The target was a phenylacetic acid degradation-related protein from Bacillota, possibly a single domain of it.

Target sequence: METWLVNKVEELFKNNPLSSRLDINILSLGHGEVTMSMPITNEIHTNVYGFIHGGSFSTLADSVMGVACLTVGKLVVTSDMSVKFISNSKTSPEIIGLGKIIHNGKNLIITEAEIRDKNQHLLVKAQGSYFVQGSIEKASLL

Starting nanobody, numbered sequentially along the chain: QVQLVESGGGLVQPGRSLRLSCAASGYDIRLSAVAWYRQAPGKQRELVASIYISGRTKYADSVKGRFTISRDNGKNTVYLQMNSLKPEDTAVYYCNVEALGYWGQGTQVTVSS

In silico complex, binder last:
Amino acid sequence: METWLVNKVEELFKNNPLSSRLDINILSLGHGEVTMSMPITNEIHTNVYGFIHGGSFSTLADSVMGVACLTVGKLVVTSDMSVKFISNSKTSPEIIGLGKIIHNGKNLIITEAEIRDKNQHLLVKAQGSYFVQGSIEKASLL
Amino acid sequence: QVQLVESGGGLVQPGRSLRLSCAASGYDIRLSAVAWYRQAPGKQRELVASIYISGRTKYADSVKGRFTISRDNGKNTVYLQMNSLKPEDTAVYYCNVEALGYWGQGTQVTVSS
Repeated sequence: METWLVNKVEELFKNNPLSSRLDINILSLGHGEVTMSMPITNEIHTNVYGFIHGGSFSTLADSVMGVACLTVGKLVVTSDMSVKFISNSKTSPEIIGLGKIIHNGKNLIITEAEIRDKNQHLLVKAQGSYFVQGSIEKASLL
Repeated sequence: QVQLVESGGGLVQPGRSLRLSCAASGYDIRLSAVAWYRQAPGKQRELVASIYISGRTKYADSVKGRFTISRDNGKNTVYLQMNSLKPEDTAVYYCNVEALGYWGQGTQVTVSS
């Protein structure tokens, strides 16, 4: 990835209010592949029983899949997302999401995601579709 | 072939400073968060500091205000400035490309009178 695209992807993600409020961080950017972390803070990321909230999982999954589209230079909105909640963790201080493009279509991008704890135990599998709204432009930095 | 090479460790007196370097080759550190970890004898490896692609940083409570992580993307290098060193900072220090599991071989830091 070129430096200008890395900077643009990070700037776009940084300005996302929901991911910022959940303290989601980009760990790595590749071509059509993204890894992110999300800390698990009680009363922010957990339900009333102390389990990780399904919404927290879903936000991390949507983030890694959506940003994967940005890494191939495409601005997107979520069309649909299917999330399978396989397991949960009460003791992990952080969860890690990995998003990958399966199909890079002109108008529709298909992605998948996995979420694991720090011991690499699988917590979530997801798939999503993203409508292409346009291309990321280098000159938009002006 | 990805390599991370730590340097700058040594023996110093309490209250002194060291600057550690982590030079990367075969991988562009602009693409990943990088962290410093440390491991004292008989203890588990612990996170010391992280620097994200955005330049945002995070620190363990035990080093806040004393240690500063930074990166120079042009030199493909990450630094750890360690000020006001204490005996409990004695450890082997490792750099790590977090998401990809690449580790350096470590550099020894010893803080002793």

Nothing was measured in a lab: every structure and effect described here was predicted by computer.

## Mutant 1: Tyr52→His

Tyr52, in the binder's CDR2 loop, lay against Asn25 and Leu27 on a strand of the target. With histidine there, the mutant ranked far lower than the starting design, and no reliable binding arrangement emerged. The smaller, more polar ring probably covered Leu27 less well.

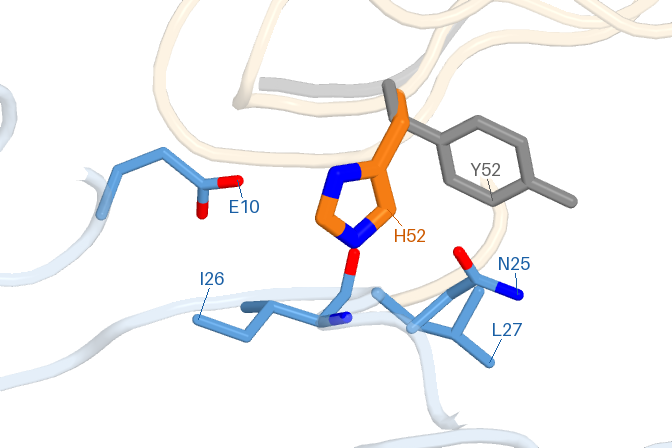
Tyr52→His overlaid on the parent's pose near target Asn25 and Leu27, with the old side chain gray, the new one orange and target residues blue. Only one of the repeated predictions is pictured each time, with dashes for its possible hydrogen bonds; only those that persist from model to model count as bonds in the text.

## Mutant 2: Arg56→Lys

Arg56 in CDR2 formed a salt bridge with target Asp23 and a hydrogen bond to Asn25. The predicted effect of lysine was positive, and this mutant became the parent sequence. Lysine kept both the charge and the two interactions, so the contacts alone did not explain the gain.

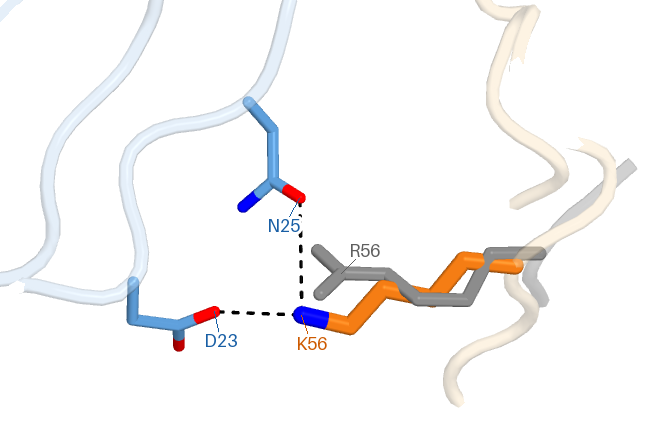
Arg56→Lys beside target Asp23 and Asn25.

## Mutant 3: Ser54→Lys

Ser54 in CDR2 rested against Glu10 on a target helix. Lysine was predicted to be very harmful, and the complex could not be modelled with confidence. Although its charge complemented glutamate, the long side chain may have lacked room.

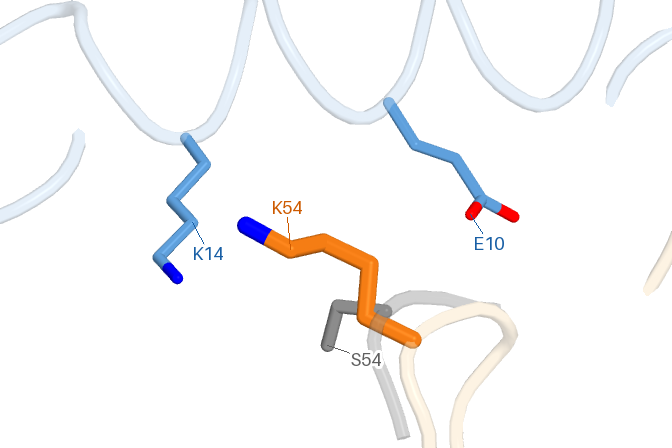
Ser54→Lys near target Glu10 and Lys14.

## Mutant 4: Ile53→Asp

The binder's Ile53 packed against target Ser28 and Leu29. The aspartate mutant ranked far below the parent sequence and had no dependable placement on the target. A charged group probably suited this partly nonpolar patch poorly, especially with the target's acidic Glu10 nearby.

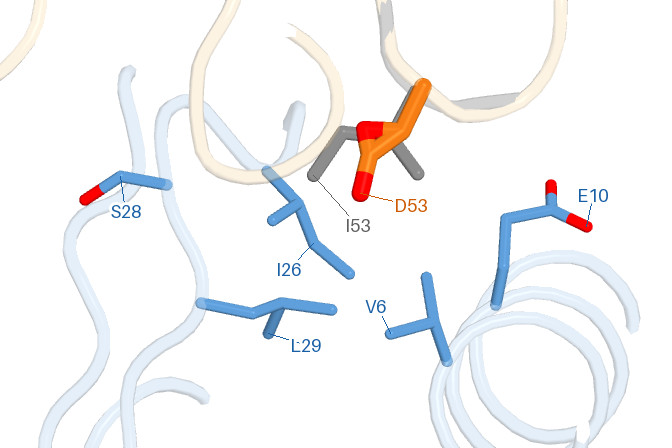
Ile53→Asp overlaid on the parent's pose, among target Val6, Glu10, Ser28 and Leu29.

## Mutant 5: Tyr27→Phe

Tyr27 in CDR1 only grazed target Ser28. Removing its hydroxyl had a negative predicted effect. Phe27 made no persistent target contact, while binder Leu31 gained packing against Val6 and Ser54 lost touch with Glu10. These shifts suggested that tyrosine helped indirectly, perhaps by positioning the loop.

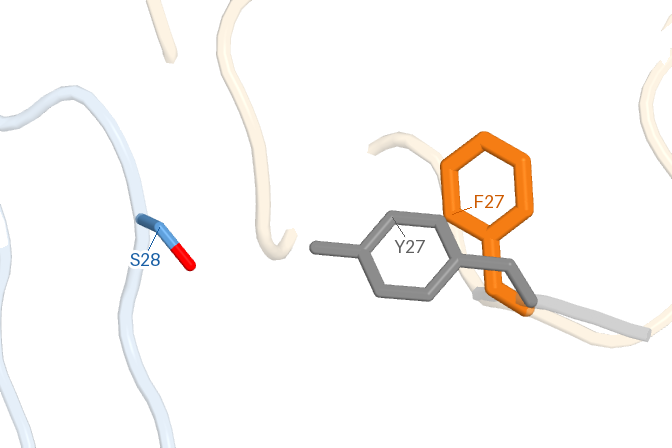
Tyr27→Phe near target Ser28.

## Mutant 6: Ser32→Val

Ser32 in CDR1 had hydrogen-bonded to the backbone of target Leu27 in the starting design, but in the parent sequence it merely brushed Leu27 and Ser28. Valine was predicted to be helpful and was carried forward. It packed against Ser28, probably filling the space better. Its branched side chain also favors an extended backbone, which may have suited a loop paired with the target's strand.

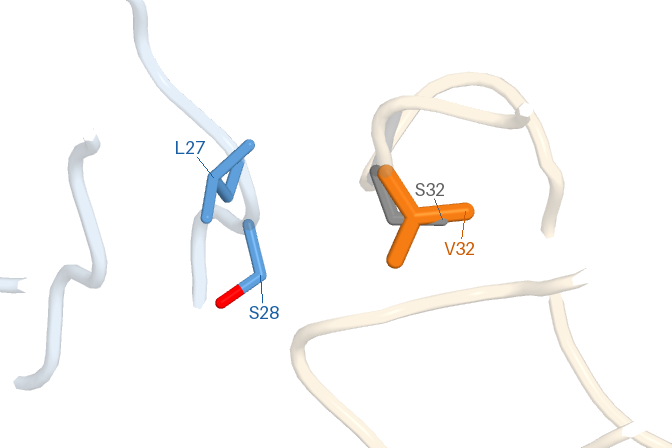
Ser32→Val beside target Leu27 and Ser28.

## Mutant 7: Tyr52→Trp

Binder Tyr52 still covered target Asn25 and Leu27. With tryptophan in its place, the design ranked lower. The larger ring kept Asn25 but lost Leu27, and a salt bridge between binder Lys58 and target Asp23 disappeared. Taken with histidine, this suggested that the site needed a particular shape, which aromatic character alone did not supply.

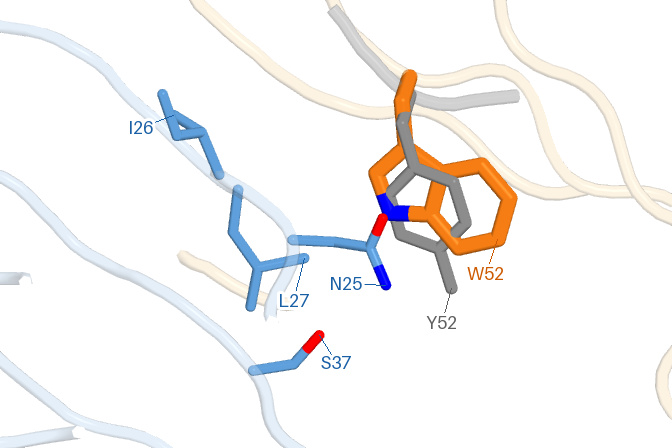
Tyr52→Trp near target Asn25, Ile26, Leu27 and Ser37.

## Mutant 8: Glu98→Trp

Glu98 in CDR3 formed a salt bridge with target Lys118 but also sat near the like charge of target Glu94. The predicted effect of tryptophan was strongly negative. Trp98 packed against Leu27 and gave up the salt bridge. Its bulk may have crowded a residue that several binder side chains already shared.

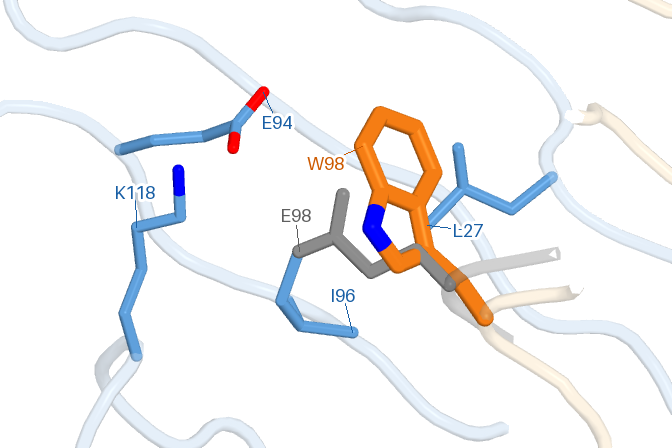
Glu98→Trp among target Leu27, Glu94, Ile96 and Lys118.

## Mutant 9: Gly55→Pro

Gly55 in CDR2 had no regular contact with the target. Proline was predicted to be harmless but no better, so the parent sequence was kept. Pro55 touched target Glu10, while Ser54 lost that contact and binder Ala99 lost Thr35. The gain and losses may have canceled.

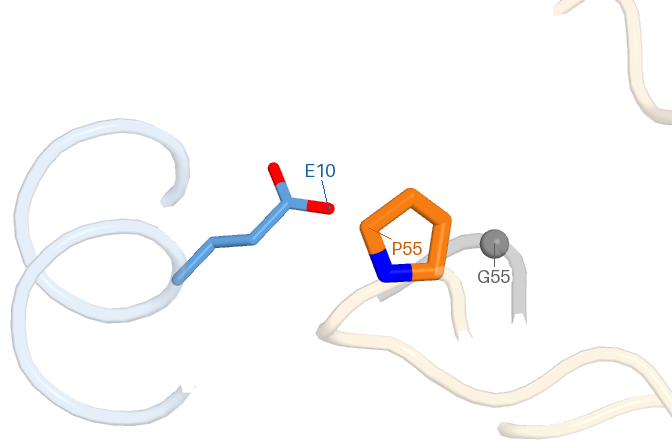
Gly55→Pro beside target Glu10.

## Mutant 10: Ala33→Lys

Ala33 in CDR1 packed against target Leu27, and their backbones shared a hydrogen bond. Lysine ranked far lower. Both interactions survived, but binder Arg30, Tyr52 and Ser54 lost their packing against Thr3, Leu27 and Glu10, respectively. A long, charged side chain in this snug spot probably pushed the surrounding interface out of place.

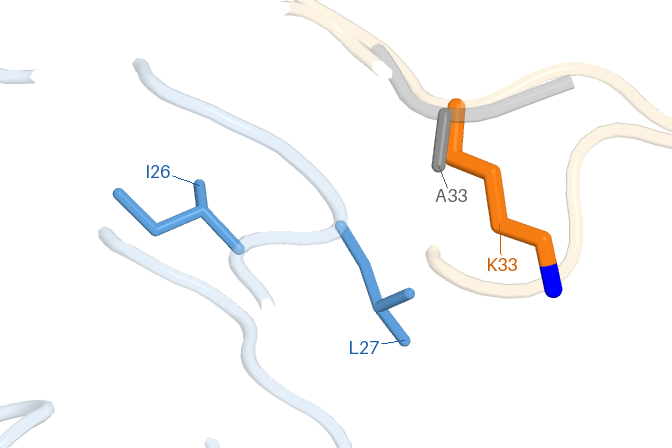
Ala33→Lys beside target Ile26 and Leu27.

## Mutant 11: Tyr27→Trp

In the current parent sequence, binder Tyr27 made only glancing contact with target Leu29. Tryptophan was predicted to be harmful. It found no lasting partner on the target, and the Arg30 packing against Thr3 was lost, along with that of Ser54 against Glu10. As with phenylalanine, an indirect effect on the loop seemed likely.

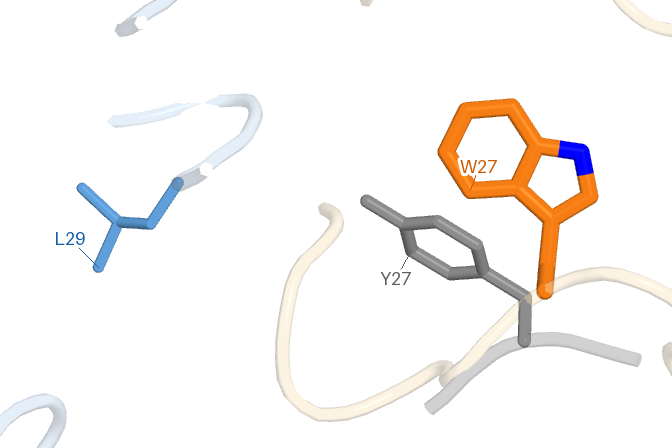
Tyr27→Trp near target Leu29.

## Mutant 12: Tyr52→His

This mutation was repeated on the parent sequence carrying Val32 and Lys56, where Tyr52 lay across target Asn25 and Leu27. Again the mutant ranked far lower, without a trustworthy binding arrangement. Valine and lysine elsewhere apparently could not compensate for the smaller ring.

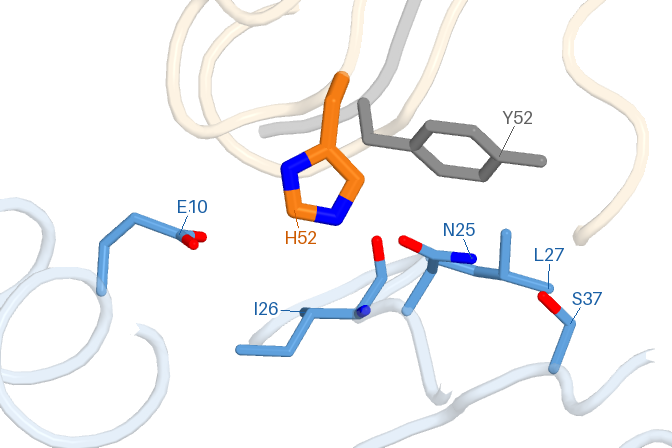
Tyr52→His near target Glu10, Asn25, Leu27 and Ser37.

## Mutant 13: Tyr52→Asn

Asparagine next replaced the binder's tyrosine over target Asn25 and Leu27. Its predicted effect was strongly negative, and the binder's placement became uncertain. Both smaller, polar replacements had now fared worse than tryptophan, suggesting that a broad packing surface mattered and that tyrosine fitted best.

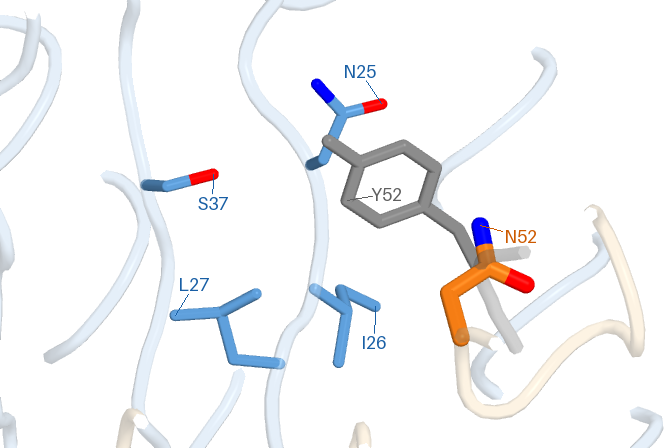
Tyr52→Asn near target Asn25, Ile26, Leu27 and Ser37.

## Mutant 14: Glu98→Asn

Binder Glu98 lay between an attractive Lys118 and a repulsive Glu94 on the target. Neutral asparagine ranked lower, though the drop was smaller than with tryptophan. It made no stable target contact, and neighboring Ala99 came away from Thr35. The cost may have come from a shift in CDR3 as well as from the missing salt bridge.

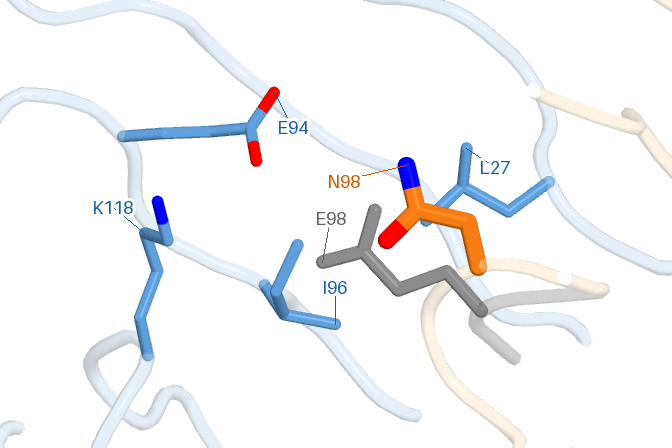
Glu98→Asn near target Leu27, Glu94, Ile96 and Lys118.

## Mutant 15: Val34→Met, Glu98→Pro and Gly101→Asp

Three binder positions changed together. Val34 in CDR1 and Gly101 in CDR3 had no sustained target contacts, while Glu98 paired with target Lys118 close to Glu94. The combination was predicted to be helpful and became the parent sequence.

None of the new residues touched the target consistently, and Ser54 lost its contact with Glu10, so the contacts did not explain the gain. Proline may have stiffened CDR3 while removing the repulsion from Glu94, but no single mutation could be credited. The Lys118 salt bridge was dispensable, at least in this combination.

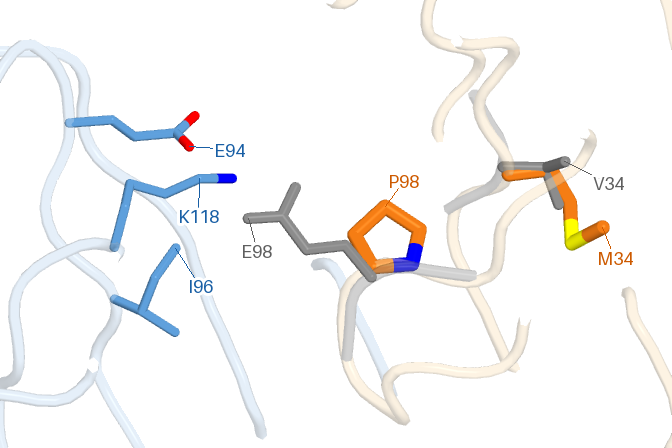
Glu98→Pro and Val34→Met, shown with target Glu94, Ile96 and Lys118.

## The resulting design

Mutant 15 was the best overall, carrying Ser32→Val, Val34→Met, Arg56→Lys, Glu98→Pro and Gly101→Asp. It ranked far higher than the starting design, although its interface was predicted with only moderate confidence.

Final sequence: QVQLVESGGGLVQPGRSLRLSCAASGYDIRLVAMAWYRQAPGKQRELVASIYISGKTKYADSVKGRFTISRDNGKNTVYLQMNSLKPEDTAVYYCNVPALDYWGQGTQVTVSS

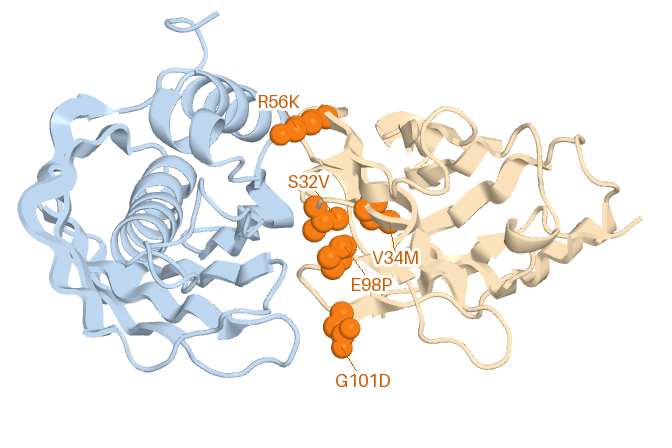
The whole final complex, with the target pale blue, the binder pale orange and side chains that differ from the start as orange spheres.

## What the predictions favored

The predictions favored a binder fitted closely along the target strand from Asn25 to Leu29. Binder Leu31 and Ala33 made backbone hydrogen bonds to Leu29 and Leu27, and Ala33, Tyr52 and Ala99 all packed around Leu27. At the edges, binder Arg30 held Thr3, Ala99 touched Thr35, and Lys56 and Lys58 paired with Asp23.

The preferred binder side chains were a compact valine at 32, a small residue at 33, tyrosine at 52, a hydrophobic residue at 53 against Leu29, and lysine over arginine at 56. Tyr27 was worth keeping despite its scant contact. Position 55 tolerated proline, and proline at 98 was favored only as tested, with Met34 and Asp101.

The changes to avoid were lysine at 33 or 54, aspartate at 53, tryptophan or asparagine at 98, and every tested replacement of Tyr27 or Tyr52. Throughout, a larger side chain or a new contact was no guarantee of better predicted binding.